Side-chain replacements in a nanobody against a bacterial cytochrome c

The target is a cytochrome c from a Pseudomonadota bacterium, possibly a single domain of the protein. Its site combines helical residues, including P71, G72, S74, L75, R113, R115 and Q116, with loop residues G46 to I48, S76, I77 and D117 to V120.

Target sequence: MRAASILFALGFGLAAADATAAAPPQFNYILHCQGCHLADGQATPGKIPPLVGAGRFLSVEGGRQFLVRVPGVSLSIIPDDELAELMNWMLYRFSAEDMPADFEPYTAEEVGRYRQDPLVEVETVRAGMLGEYEEL

Starting nanobody, 119 residues: QVQLQESGGGLVQAGGSLRLSCAASGITVVNSIFAWYRQTPGKQRERIAIIAPGGNIDYVDSVKGRFTISRDDAKNTMYLQMNSLIPEDTAVYYCNLFYMSVTSHELFWGRGTQVTVSS

Structure prediction before any mutation:
Amino acid sequence: MRAASILFALGFGLAAADATAAAPPQFNYILHCQGCHLADGQATPGKIPPLVGAGRFLSVEGGRQFLVRVPGVSLSIIPDDELAELMNWMLYRFSAEDMPADFEPYTAEEVGRYRQDPLVEVETVRAGMLGEYEEL
Amino acid sequence: QVQLQESGGGLVQAGGSLRLSCAASGITVVNSIFAWYRQTPGKQRERIAIIAPGGNIDYVDSVKGRFTISRDDAKNTMYLQMNSLIPEDTAVYYCNLFYMSVTSHELFWGRGTQVTVSS
């Protein structure tokens, strides 16, 4: 009878600790991105550019910064470490064929720097970078 | 012609308070994200507070518990209440507005307002 009381007390000591885990990239995509880009990374042509093919920007000068400086990314309410993991996840999820062989994953420090400078002229810069990509 | 006008900056003693305002004109702000940034000379501009449509809010750690962002969409205005000010809070403070619709995304900056905290 008293052995069960000891096991009960030990069981209470460990039951309450799980509130600090970083959110997985797919959860953050659903919460912050999917409303405009859908589950498949598409969007409305001429209105919202797709995530499909976003890896192409990694092959042009300034493209690594550009992907984070887009206001939908830079102004998201996502912590820097989770945002870095989300960027890496989205690129391989929606643009694996376009990824450069020497791609180094985004880091929290890096995205935290780039996101401080959200880009005003997104459509013009995007078109210029895609033009540079086509010349490669 | 969208314009953002910051006001409420100035000189204040350490431990004091200021309230910044950002009034938007030429746009309806209800579907927009508002943010406050600050910049000290020689350093990168830093986002310190952000408020989304529907009221989701985030702060950088250095201002949590001291600064409060709020919005009044009927007045097209965002606010930053700054309490318990310290000399490290001295900076130019910028209002930022990101307008989102199904047809356009546009980012706007104010011209900035100086906050100086003296010891």

All structures and binding effects here are inferred by computation, and none is observed experimentally. Numbering is sequential along each chain, with no antibody scheme applied.

In the starting design, the nanobody's framework residues Y37, Q44, R45, R47 and W109 engage the target around L75 and R113 to P118. From CDR2, I50 rests on target L75 and I77, and D58 on I77. From CDR3, F98 covers target P71 and L75, H105 meets I48, and L107 lies against P71, P118 and V120. This design is the initial running best, and each mutant is built on and compared with the running best of the moment.

The mutant with binder replacements I50W, N96M and L107W ranks far lower. I50 and L107 sit on nonpolar target residues and N96 grazes L75, but the mutant has no reliable pose. The tryptophans may be too bulky, although the three effects cannot be separated.

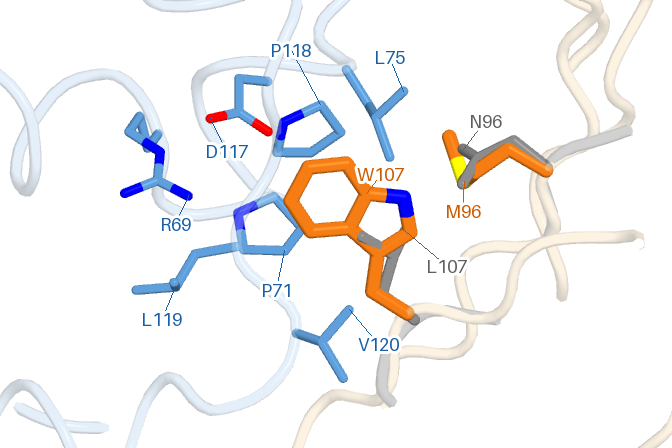
L107W and N96M are overlaid on the earlier pose near target P71, L75, P118 and V120, with old side chains gray, new ones orange and target residues blue. Only one of the repeated predictions is pictured each time, with dashes for its possible hydrogen bonds; the description keeps to bonds found in a majority of the models.

With T103I and L107E in CDR3, predicted binding is much weaker. T103 only brushes target K47, whereas L107 covers P71, P118 and V120. No dependable pose emerges, plausibly because a carboxylate is costly to bury against prolines and valine.

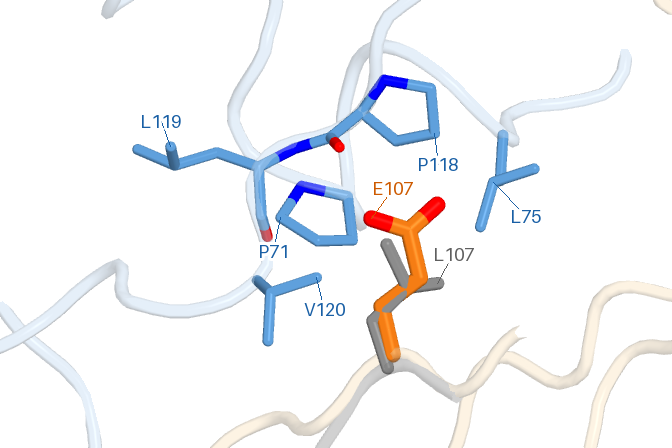
L107E is overlaid on the earlier pose beside target P71, P118 and V120.

The CDR3 pair S101G and E106R is predicted to be advantageous and becomes the running best. Neither position holds a steady target contact before or after, though binder N56 now leans on target I77. Loop flexibility or charge could matter, but the contacts offer no clear explanation.

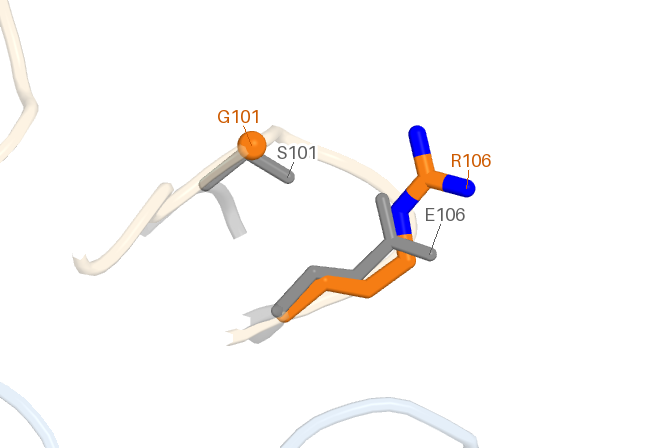
S101G and E106R are shown, with no target residue near enough to draw.

Combining I33T in CDR1 with H105S in CDR3 is expected to reduce affinity. I33 skims target L75 and H105 rests on I48, while neither smaller, polar successor keeps a steady contact. Losing the histidine's packing is a plausible cause, but it is not isolated.

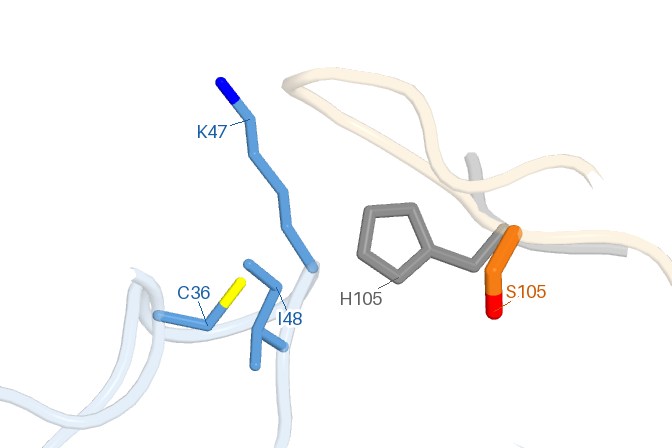
H105S is shown with target C36, K47 and I48.

A52L, a single replacement in CDR2, ranks higher and is carried forward. Alanine hardly reaches target I77, whereas the longer leucine packs against it. Binder I50 and N56 lose their packing on I77, and L107 leaves P71, so the new hydrophobic contact apparently outweighs those losses.

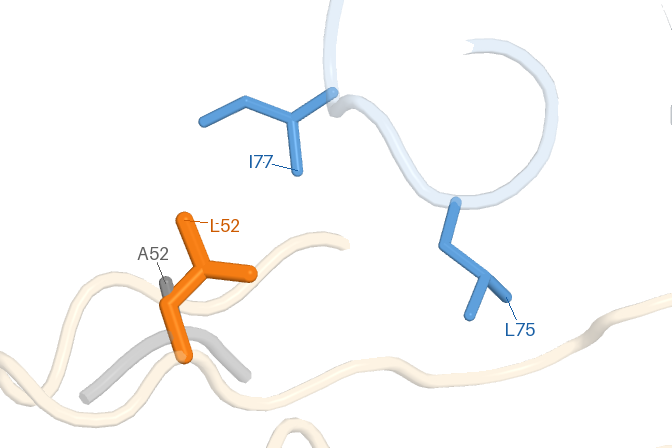
A52L is shown beside target L75 and I77.

F98Y with G101S leaves predicted binding about the same, and the running best stands. Tyrosine covers target P71 and L75 as phenylalanine does. Serine gives up the glycine's faint contact with target K47, and binder V102 loses a backbone hydrogen bond to that lysine, at no evident net cost.

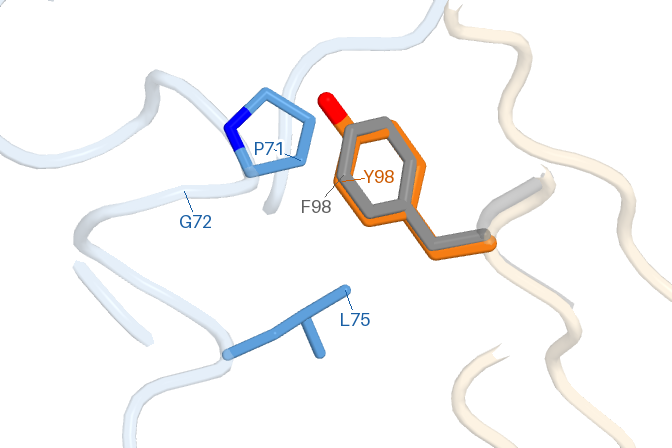
F98Y is shown against target P71, G72 and L75.

Together, L52V, G101A and L107R are predicted to be severely damaging. V52 still meets target I77, and A101 loses touch with K47. R107 keeps P118, hydrogen bonds to its backbone and forms a salt bridge with D117, but leaves V120. The pose shifts: binder Y37 trades its packing on Q116 and P118 for a hydrogen bond to Q116, and Q44 loses its bond to R113. The new polar contacts seem a poor exchange for the original seating.

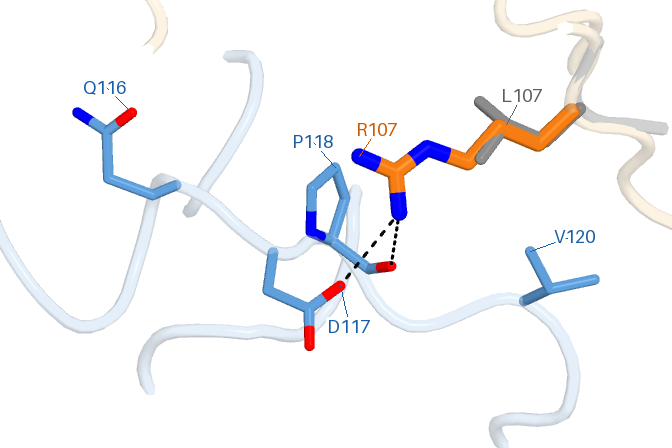
L107R is shown near target D117, P118 and V120, with the old binder overlaid on the new pose.

The mutant carrying D58I and L107Q ranks far lower. I58 keeps target I77 and adds P79, but Q107 only grazes P118 and V120, where leucine packs. The pose moves, with the same losses at binder Y37 and Q44 as in the previous mutant. This recurrence suggests that L107 helps hold the framework in place.

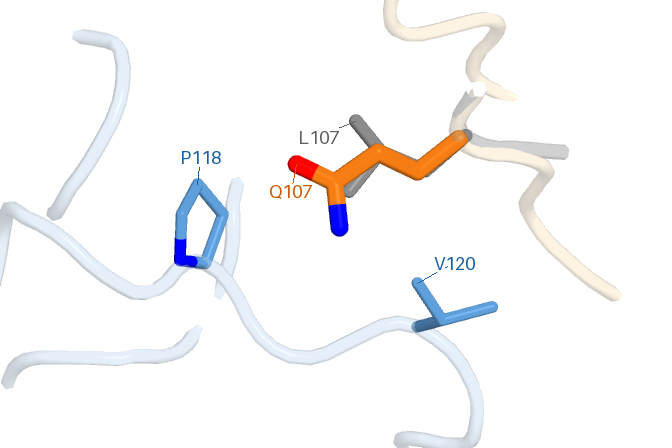
L107Q is shown near target P118 and V120, with the old binder overlaid on the new pose.

V102L in CDR3 is predicted to be tolerated, with no gain to carry forward. Both residues hydrogen bond to target K47 through the backbone, which probably explains why side-chain length matters little.

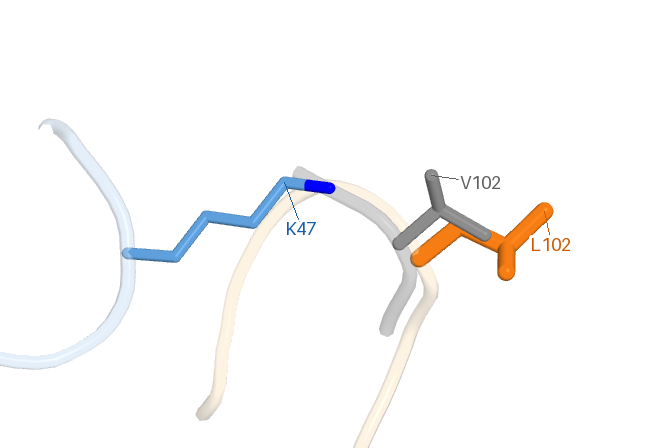
V102L is shown next to target K47.

On its own, F98Y ranks level with the running best and is not kept. The ring remains on target P71 and L75, and the hydroxyl adds no apparent contact. The bond from binder V102 to target K47 survives, pointing to G101S as the source of its earlier loss.

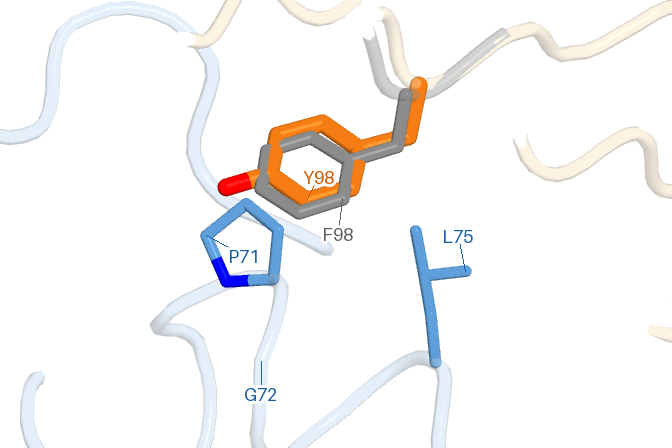
F98Y is shown with target P71, G72 and L75.

For I50V with S104I in CDR3, expected affinity is essentially unchanged, and neither is retained. The shorter V50 loosens its hold on target L75, and I104 lacks the serine's light touch on K47. Binder I33 and Y37 gain packing on L75 and R47 bonds to its backbone, perhaps compensating.

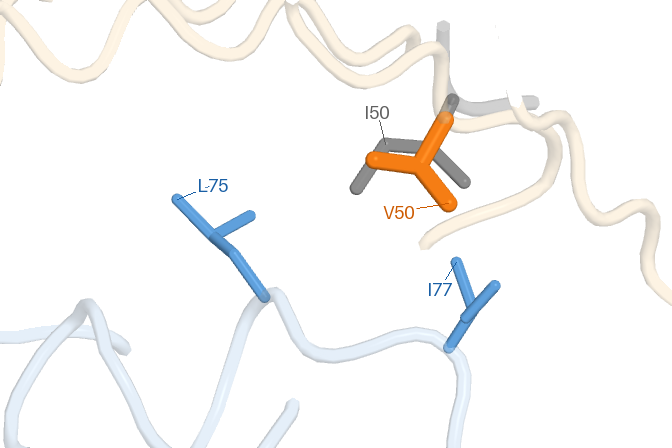
I50V is shown beside target L75 and I77.

Predicted binding is far weaker with N56I, F98I and L107F. N56 is marginal to target I77, but F98 and L107 are central contacts, and the mutant cannot be placed with confidence. All the new residues are hydrophobic, so greasiness alone appears insufficient without the matching shape.

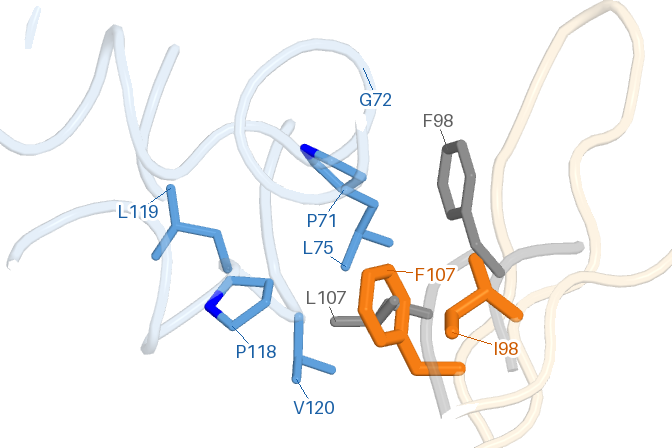
L107F and F98I are shown near target P71, L75, P118 and V120.

I50H alone is expected to reduce affinity sharply. Isoleucine sits against target L75, and with histidine no credible pose remains. Here the effect belongs to one position, where a polar, rigid ring probably fits badly against the leucine.

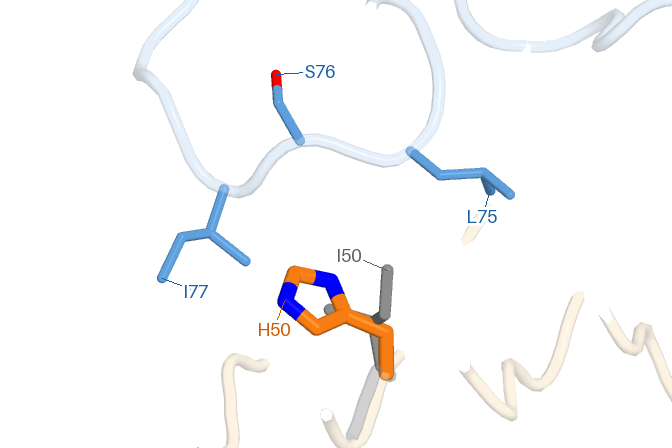
I50H is overlaid on the earlier pose near target L75, S76 and I77.

F98S with T103L ranks far below the running best. Serine scarcely reaches target P71 and L75, which the phenyl ring covers, while position 103 remains peripheral, brushing G46 and E123 instead of G46 and K47. Binder H105 and L107 move onto P71, and V102 loses its bond to K47. Removal of the ring is the likeliest cause.

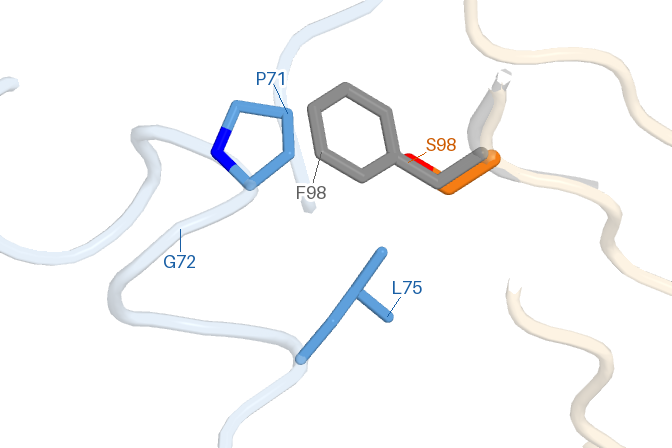
F98S is shown with target P71, G72 and L75.

With I33T, F98W and V102P, predicted binding is stronger, and all three enter the running best. Tryptophan keeps target P71 and L75 and extends onto G72, where the absence of a side chain may leave room for a broad ring. P102 preserves the backbone bond to K47 and may stiffen CDR3, while T33 drops a faint contact with L75. W98 is an attractive explanation, but no mutant tests it alone.

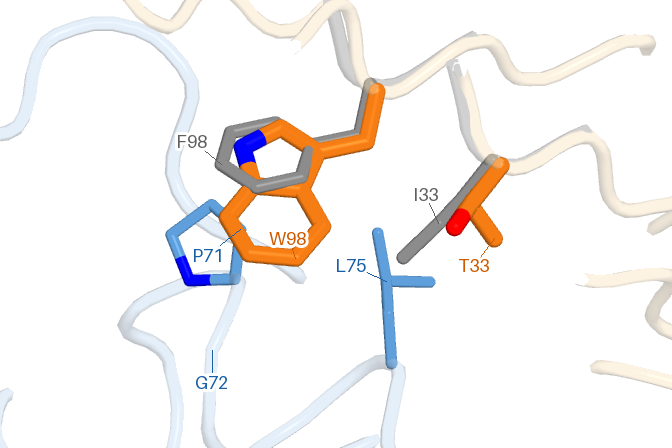
F98W and I33T are shown with target P71, G72 and L75.

N56R in CDR2 makes no appreciable difference to the ranking and is left behind. Arginine packs on target I77, which asparagine only skims, but binder L52 loses I77 and H105 loses packing on K47. The gains and losses seem to cancel.

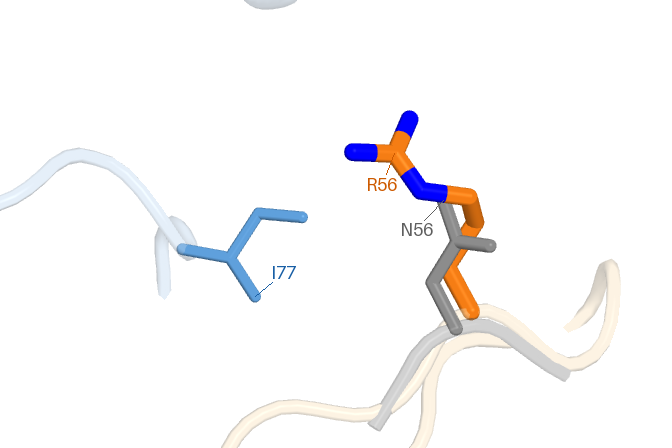
N56R is shown beside target I77.

D58W together with N96F is predicted to be damaging. W58 rests on target I77 as aspartate does, and F96 turns a slight touch on L75 into packing on L75, P118 and V120. Binder R47 presses against the like-charged target R115, and L107 trades P118 for P71. The added bulk may crowd a surface that is already well covered.

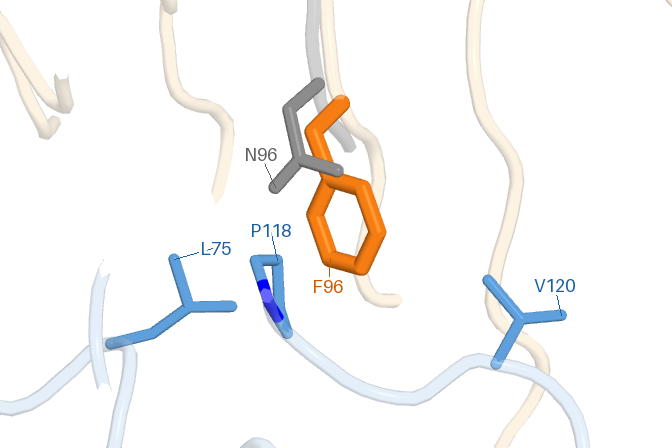
N96F is shown against target L75, P118 and V120.

The combination I50F, D58N and L107Y ranks much lower. The original residues contact target L75, I77 and the P118 and V120 patch, respectively, and the mutant yields no trustworthy pose. Rings at binder positions 50 and 107 may again be a poor fit, though no single replacement can be blamed.

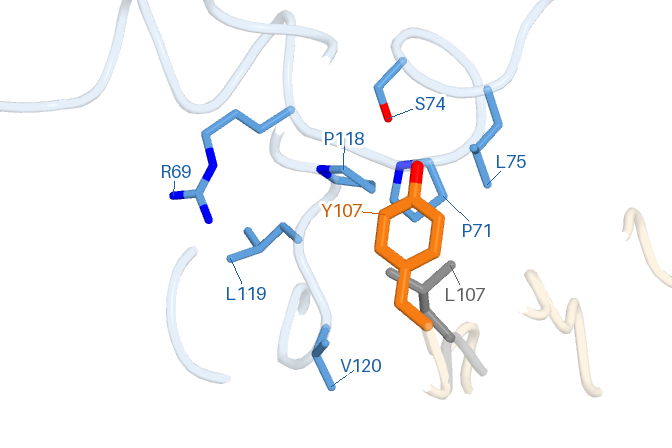
L107Y is overlaid on the earlier pose near target P71, L75, P118 and V120.

The best design overall carries I33T, A52L, S101G, F98W, V102P and E106R. It ranks far above the start, and its interface is predicted with confidence.

Final sequence: QVQLQESGGGLVQAGGSLRLSCAASGITVVNSTFAWYRQTPGKQRERIAIILPGGNIDYVDSVKGRFTISRDDAKNTMYLQMNSLIPEDTAVYYCNLWYMGPTSHRLFWGRGTQVTVSS

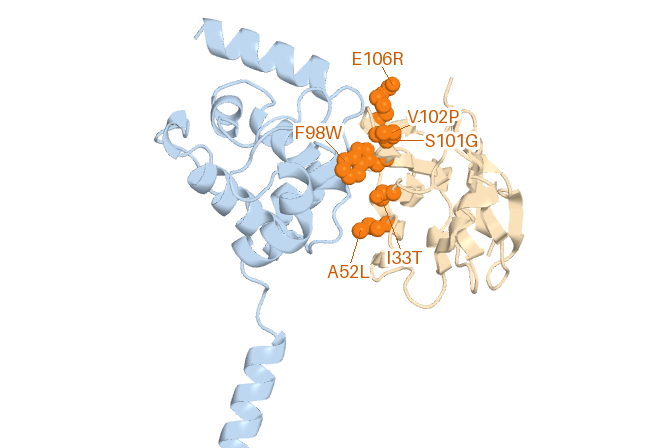
The final complex shows the target in pale blue, the binder in pale orange and the side chains changed from the start as orange spheres.

Against this target, the predictions favor shape-matched nonpolar side chains. Binder position 98 suits an aromatic ring over target P71 and L75, with tryptophan also reaching G72. Position 50 suits isoleucine, or perhaps valine, against L75, and position 52 gains from leucine against I77. Position 107 is best left as leucine on P118 and V120: every mutant altering it ranks far lower, although each carries other replacements too.

Around this core, the favored design keeps binder Y37 and W109 on target P118, the Q44 hydrogen bond to R113, the R45 salt bridge with D117, and R47 hydrogen bonds to S74, S76 and Q116. H105 rests on target K47 and I48, while position 102 binds through its backbone and accepts varied nonpolar side chains. The predictions argue against rings at position 50, polar, charged or aromatic residues at 107, loss of the ring at 98, and large aromatics added together at 58 and 96.